The binder covered a largely hydrophobic surface on a dockerin domain-containing protein from Paenibacillus: a set of strands bearing aromatic and branched side chains, together with the loop at the N-terminus of the chain shown. All structures were computed rather than measured, and so was every verdict on whether an edit helped or hurt binding.

Target sequence: MIDRIKAVSFKDLNQDGRTDIIIIADYITGVNAHGIERLPVAGIYFQKKDNTYTTLPELDKSINQTGHNRTLQNIIQYVSKQRINM

Starting design, a 90-residue minibinder: SRLEFVAAFGAAMNAGPISEKLESYAQELLAVAVFIIDNIGFFSKKDLKRLRRKVKRLQKKNAGFPDSKNKKILAKQIRKLLRIIEKALQ

In silico complex, binder last:
Amino acid sequence: MIDRIKAVSFKDLNQDGRTDIIIIADYITGVNAHGIERLPVAGIYFQKKDNTYTTLPELDKSINQTGHNRTLQNIIQYVSKQRINM
Amino acid sequence: SRLEFVAAFGAAMNAGPISEKLESYAQELLAVAVFIIDNIGFFSKKDLKRLRRKVKRLQKKNAGFPDSKNKKILAKQIRKLLRIIEKALQ
Repeated sequence: MIDRIKAVSFKDLNQDGRTDIIIIADYITGVNAHGIERLPVAGIYFQKKDNTYTTLPELDKSINQTGHNRTLQNIIQYVSKQRINM
Repeated sequence: SRLEFVAAFGAAMNAGPISEKLESYAQELLAVAVFIIDNIGFFSKKDLKRLRRKVKRLQKKNAGFPDSKNKKILAKQIRKLLRIIEKALQ
């Protein structure tokens, strides 16, 4: 369950001239004596040549596991190094 | 689905030049849409009515922007979002 949407950005992430979309959401992962536990999760949506959108689940997993999921700038820098071609 | 809304917002961003104000509005609207869609099964009726008011305010704000293809695509997504909320209130 999503607690909140932290960020939305429209940006050309793979430098192919097509606008991609970044969404960062805080997910509720549990409840403890001190309140609700939250985890930021990034999702990236790449625009293809036919104007459809796709995700790369292994990229999303990598971003989230390496902790680059907390800010738009971290995601943009991380993705730029991956040299993704759609 | 989330992907369907994301793709439509992408189309809005690519429909021609977009002002900073309309782009910022699109970011806000997509955030609201994703929040609603991903949580739709967990909202109380009280929450749904509150969210409906928020989406209607965003619809009024849309009408205040200069006419453009970008704006029209976003208005369609607002109408879809309102239908989702109304179905959930039934």

In the starting model, binder helix 1 lay against the target's I21, Y45 and Y53. Helix 2 ran from the target's F10 past V8 to the loop residues I5, I2 and M1, and both helices touched F10. Each mutant was built on, and compared with, the current lead, which at first was this design.

The first mutant combined N14A and L30Q, and it ranked far lower. The binder's N14 had hydrogen-bonded to target Q47, while L30 had rested against target V8 and F10. Alanine cannot make that side-chain bond, and glutamine brings a polar amide to a greasy patch. Either could explain why the mutant could not be placed reliably on the target.

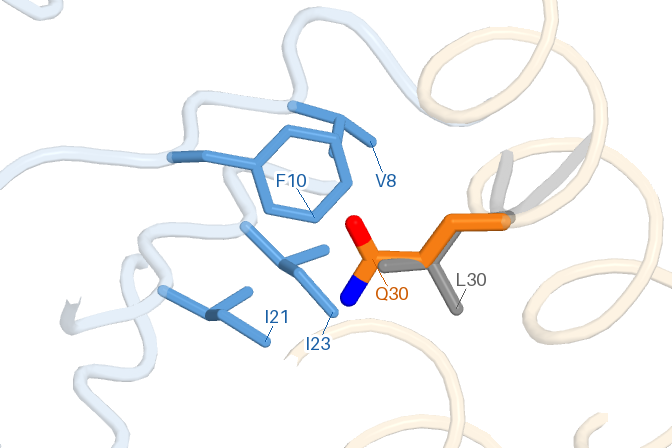
Binder edit L30Q, overlaid on the earlier pose, with the old side chain gray, the new one orange and target V8, F10, I21 and I23 blue. Each close-up shows one of several predicted models, with close polar atoms joined by dashes; the description keeps to bonds found in a majority of the models.

F9H, made alone, was predicted to diminish binding sharply. The binder's F9, on helix 1, had leaned on the ring of target F10, and with histidine there the model found no convincing arrangement. Histidine is aromatic but smaller and more polar, so this contact probably depended on a hydrophobic ring.

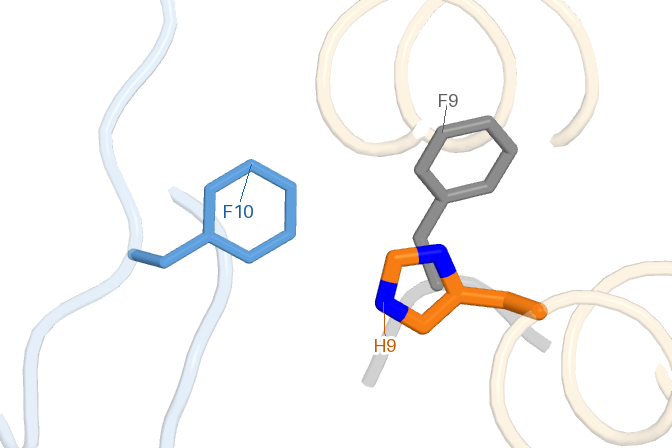
Binder edit F9H beside target F10.

With A26L and Q27H on helix 2, the modelled interaction became much weaker. Both original residues had touched target F10, and Q27 also reached target V8. Leucine may have crowded a space suited to alanine, or the histidine ring may have fitted less well than flexible glutamine. No dependable pose emerged to distinguish these possibilities.

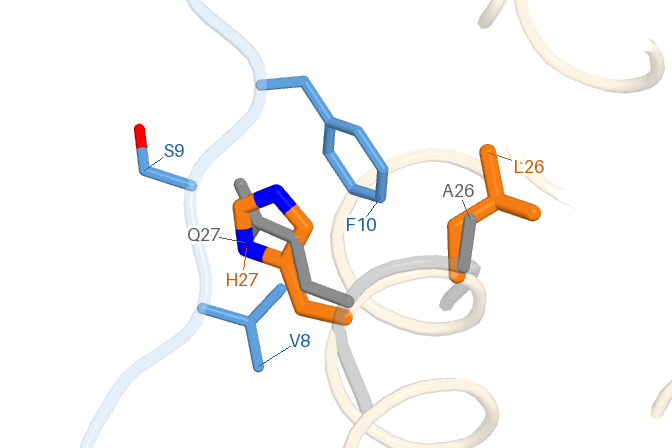
Binder edits A26L and Q27H with target V8, S9 and F10.

The next mutant carried R2N, E23K and F42N, and ranked lower. The binder's R2 had hydrogen-bonded to target Y27 and Y45, whereas the shorter asparagine held no lasting contact. K23 stayed against target F10 and added a hydrogen bond to its backbone, and N42 still touched target M1. Elsewhere, binder F35 met target R4, while binder N39 stopped packing against target I2. Losing the arginine's reach was a plausible cost, though the edits were not separated.

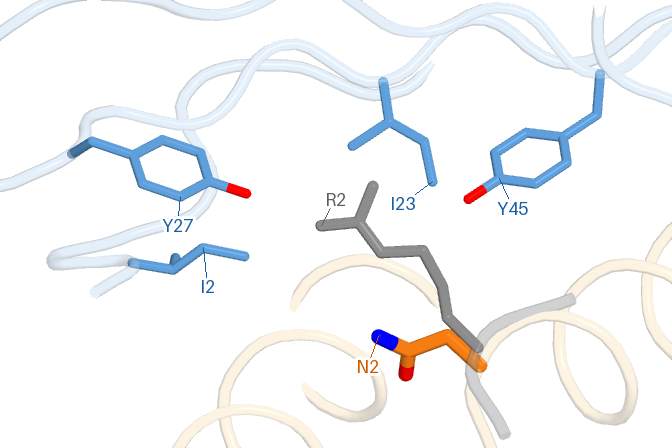
Binder edit R2N with target I2, I23, Y27 and Y45.

N39F brought a large predicted loss. On helix 2, N39 had sat against target I2 and hydrogen-bonded to its backbone. Phenylalanine is bulkier and has no side-chain group for that bond, and the binder's placement became uncertain. This edge of the interface seemed to prefer a small polar residue.

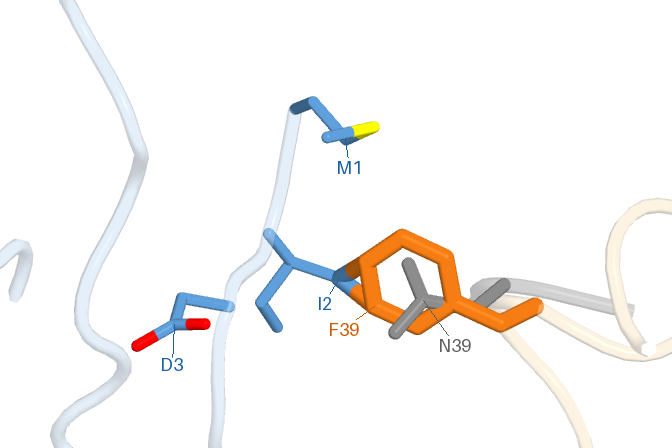
Binder edit N39F near target M1, I2 and D3.

Together, V6W, A7V and L30F were predicted to destabilize the complex severely. Binder V6 had touched target I21 and Y45, A7 had touched target Y53, and L30 had covered target V8 and F10. Enlarging all three at once may have overfilled the interface, but there was no trustworthy pose to show where.

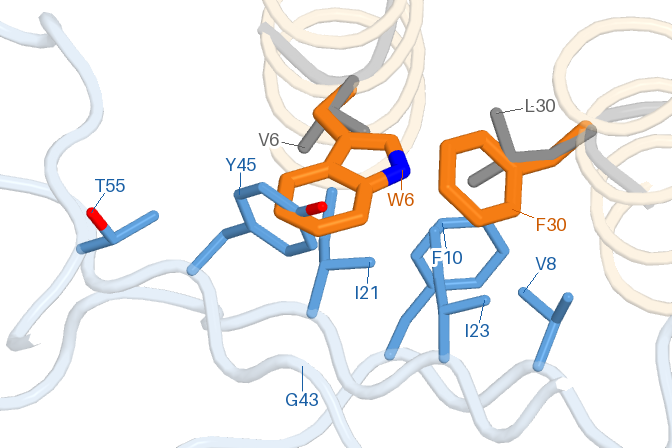
Binder edits V6W and L30F, overlaid on the earlier pose, with target residues including V8, F10, I21, I23 and Y45.

A mutant with G10L, N14T and A26K ranked far below the current lead. The binder's G10 had only grazed target I21 and Y53, but a light contact need not mean room for leucine. Threonine may have fallen short of target Q47, the partner of N14, and lysine put a long, charged chain where A26 had met target F10. The model settled on no clear binding mode, leaving the cause open.

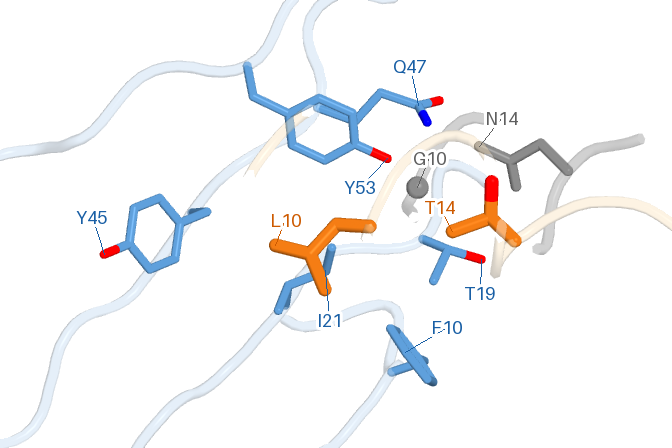
Binder edits G10L and N14T, overlaid on the earlier pose, with target F10, T19, I21, Y45, Q47 and Y53.

A7V on its own was predicted to diminish binding greatly. Valine touched target Y53 as alanine had, and binder V6 now reached that ring too. At the other end of the interface, however, binder N39 lost its hold on target I2 and binder F42 left target M1. The extra bulk may have tilted the binder away from the loop. The starting design remained the current lead.

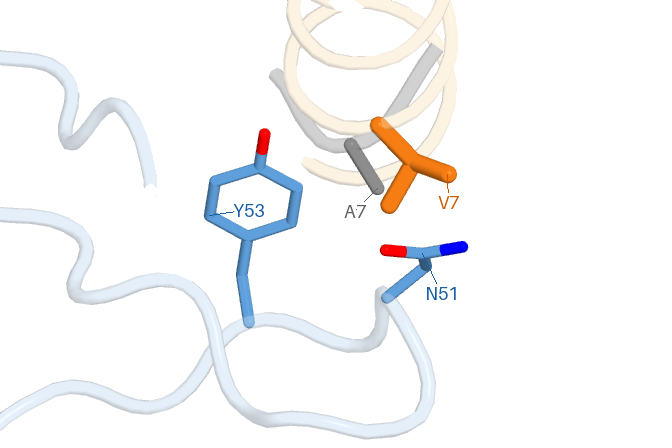
Binder edit A7V beside target N51 and Y53.

V6I was predicted to stabilize the complex, and this mutant became the current lead. Isoleucine kept valine's contacts with target I21 and Y45 and extended to Y53. Its additional carbon apparently filled spare room between helix 1 and the target's strands.

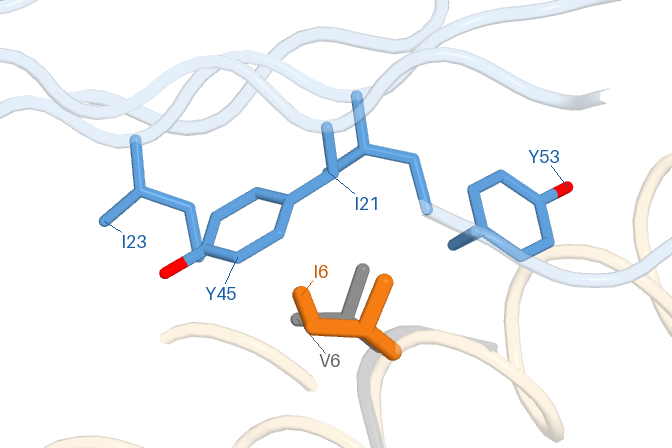
Binder edit V6I among target I21, I23, Y45 and Y53.

Adding I6F and Q59E made the modelled interaction stronger, and both edits were carried forward. Binder F6 touched target I23 as well as I21, Y45 and Y53. Nearby, binder M13 met target T19, binder N14 hydrogen-bonded to that threonine, and binder L30 reached target I21. Position 59, on helix 3, had no persistent target contact before or after. A phenyl ring filling the hydrophobic hollow was therefore the likelier explanation, although this mutant did not isolate it.

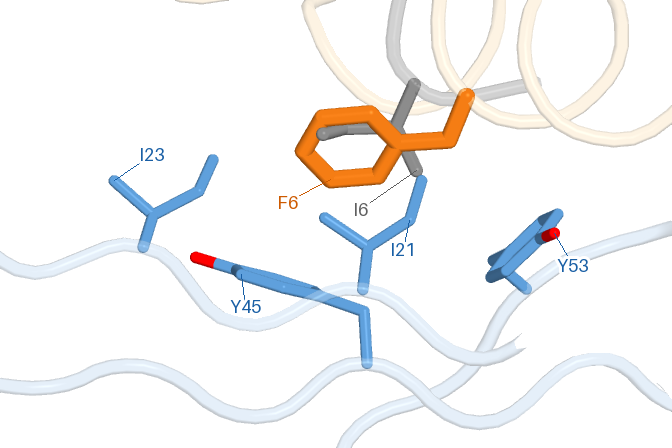
Binder edit I6F among target I21, I23, Y45 and Y53.

Pairing M13Q with F42A produced a large predicted loss. Glutamine still touched target F10 and T19, but it replaced methionine's nonpolar surface with an amide that is costly to shield from water. Alanine at binder position 42 gave up the contact with target M1. Either change, or both, could have been responsible.

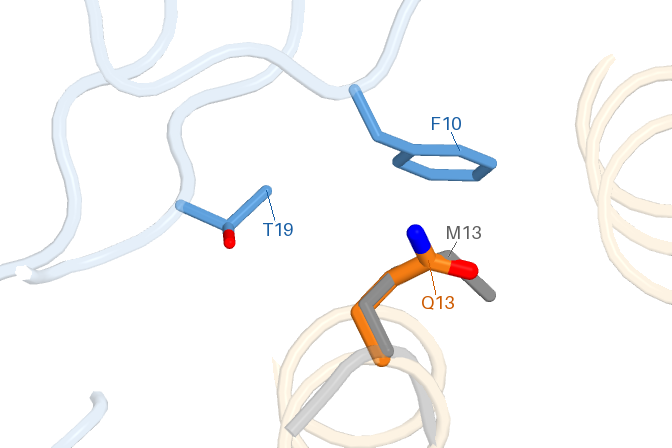
Binder edit M13Q with target F10 and T19.

The F35I mutant ranked lower than the current lead. On helix 2, phenylalanine had touched target I2, whereas isoleucine touched I2, R4 and I5. The contacts did not explain the result, a reminder that touching more residues need not mean fitting them better.

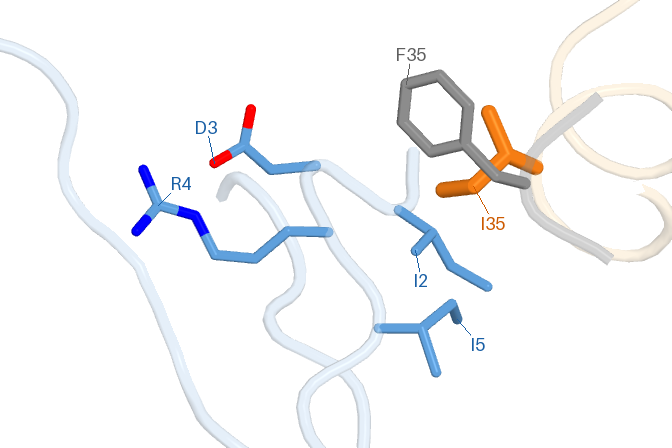
Binder edit F35I beside target I2, D3, R4 and I5.

E23K, N39D and A88R together were predicted to boost binding, and all three entered the current lead. Binder position 39 exchanged its hydrogen bond to the backbone of target I2 for a salt bridge with target R4. K23 lay against target F10, which glutamate had only brushed, perhaps using lysine's long hydrocarbon stem. Position 88, on helix 4, made no steady contact in either form. Binder Q27 gained contact with target S9 and a hydrogen bond to the F10 backbone, and binder A31 reached target V8, while binder D38 left target I2. The new charge pair was an attractive explanation, but no single edit could be credited.

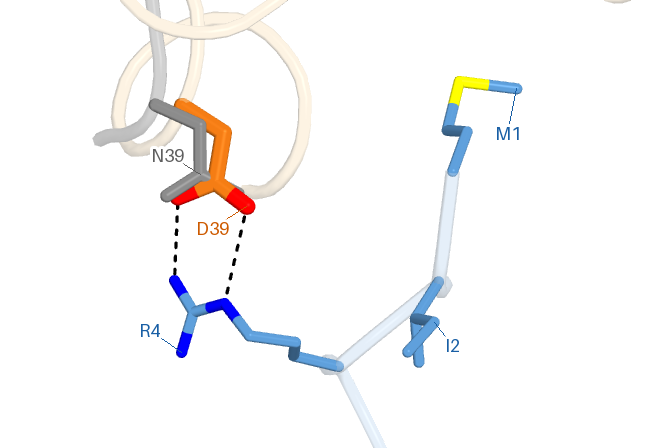
Binder edit N39D with target M1, I2 and R4.

With L3V, F6I and F43Y, the modelled interaction grew far weaker. The shortened binder residue 3 lost target Y45, residue 6 lost target I23, and loop residue 43 lost target M1. Binder Q27 also gave up target S9 and its bond to the F10 backbone, and binder L30 left target I21. New contacts from binder D38 and D39 to the target's N-terminal loop evidently did not compensate. Thinner packing along helix 1 probably contributed.

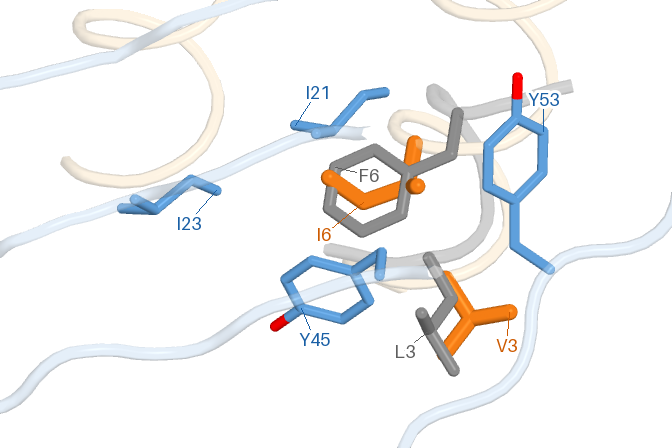
Binder edits F6I and L3V with target I21, I23, Y45 and Y53.

A26S with D38A was predicted to destabilize the complex greatly. Serine put a hydroxyl where binder A26 had met the ring of target F10. Binder D38 had only skimmed target R4 and I5, though its negative charge may have complemented that arginine. Without a reliable pose, both explanations remained tentative.

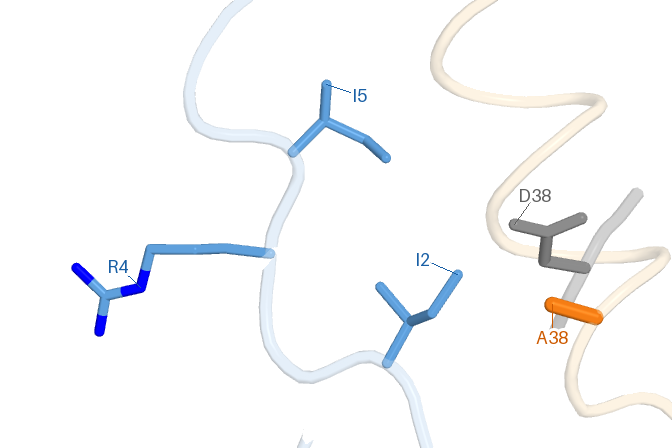
Binder edit D38A near target I2, R4 and I5.

R2W gave a predicted loss. The binder's arginine had lain against target I23 and Y45 and hydrogen-bonded to Y45, while tryptophan made only glancing contact with that tyrosine. Binder D38 and D39 picked up target I2, but binder A31 lost target V8 and F35 lost target M1 and D3. As with asparagine earlier, the replacement seemed to lack arginine's combination of flexible reach and a hydrogen-bonding tip.

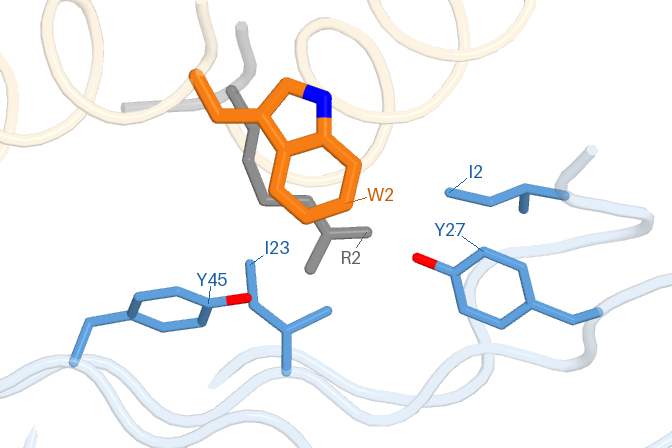
Binder edit R2W with target I2, I23, Y27 and Y45.

The mutant bearing R2V, L3F and A31I ranked far lower. Valine could not reproduce the hydrogen bond from binder R2 to target Y45, and phenylalanine added bulk where L3 had met the same ring. Isoleucine may have crowded target I5 and V8, against which binder A31 had nestled. The complex was too uncertain to apportion blame.

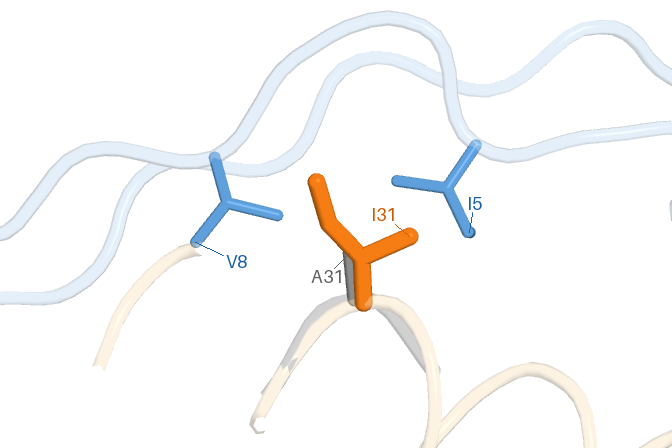
Binder edit A31I beside target I5 and V8.

The best design overall carried V6F (reached through V6I), E23K, N39D, Q59E and A88R. It ranked far higher than the starting design, and its interface was predicted with confidence.

Final design: SRLEFFAAFGAAMNAGPISEKLKSYAQELLAVAVFIIDDIGFFSKKDLKRLRRKVKRLEKKNAGFPDSKNKKILAKQIRKLLRIIEKRLQ

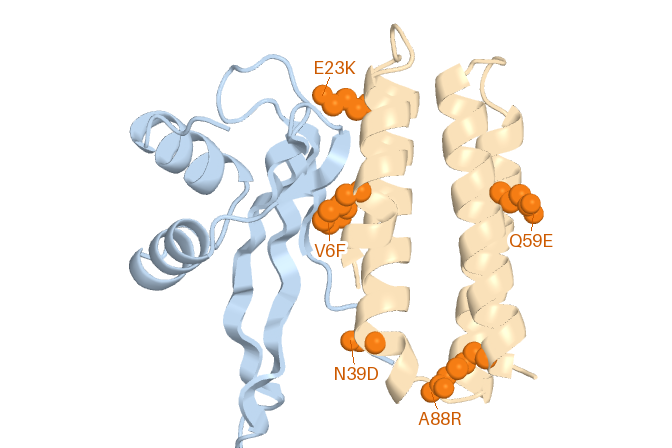
The whole final complex, with the target pale blue, the binder pale orange and side chains that differ from the start as orange spheres.

Taken together, the predictions favored a binder that filled the hollow formed by target I21, I23, Y45 and Y53 with a large hydrophobic residue at position 6, phenylalanine in the best design, supported by L3 and a long, hydrogen-bonding R2. Around target F10, they favored nonpolar surface from binder F9, M13, A26 and L30, flanked by K23 and Q27. At the target's N-terminal loop, they favored phenylalanine at binder position 35 and a small polar or acidic residue at 39. In the final model, binder D39 paired with target R4 and K54 with target D3, while binder F35, F43, D47, R50 and L51 surrounded target M1.

The predictions disfavored histidine at binder position 9, tryptophan at 2, isoleucine at 35, phenylalanine at 39 and even the modest step from alanine to valine at 7. Less certainly, because those edits came in groups, they argued against enlarging binder G10, A26 or A31, stripping back D38 or F42, or making positions 13, 26 and 30 polar.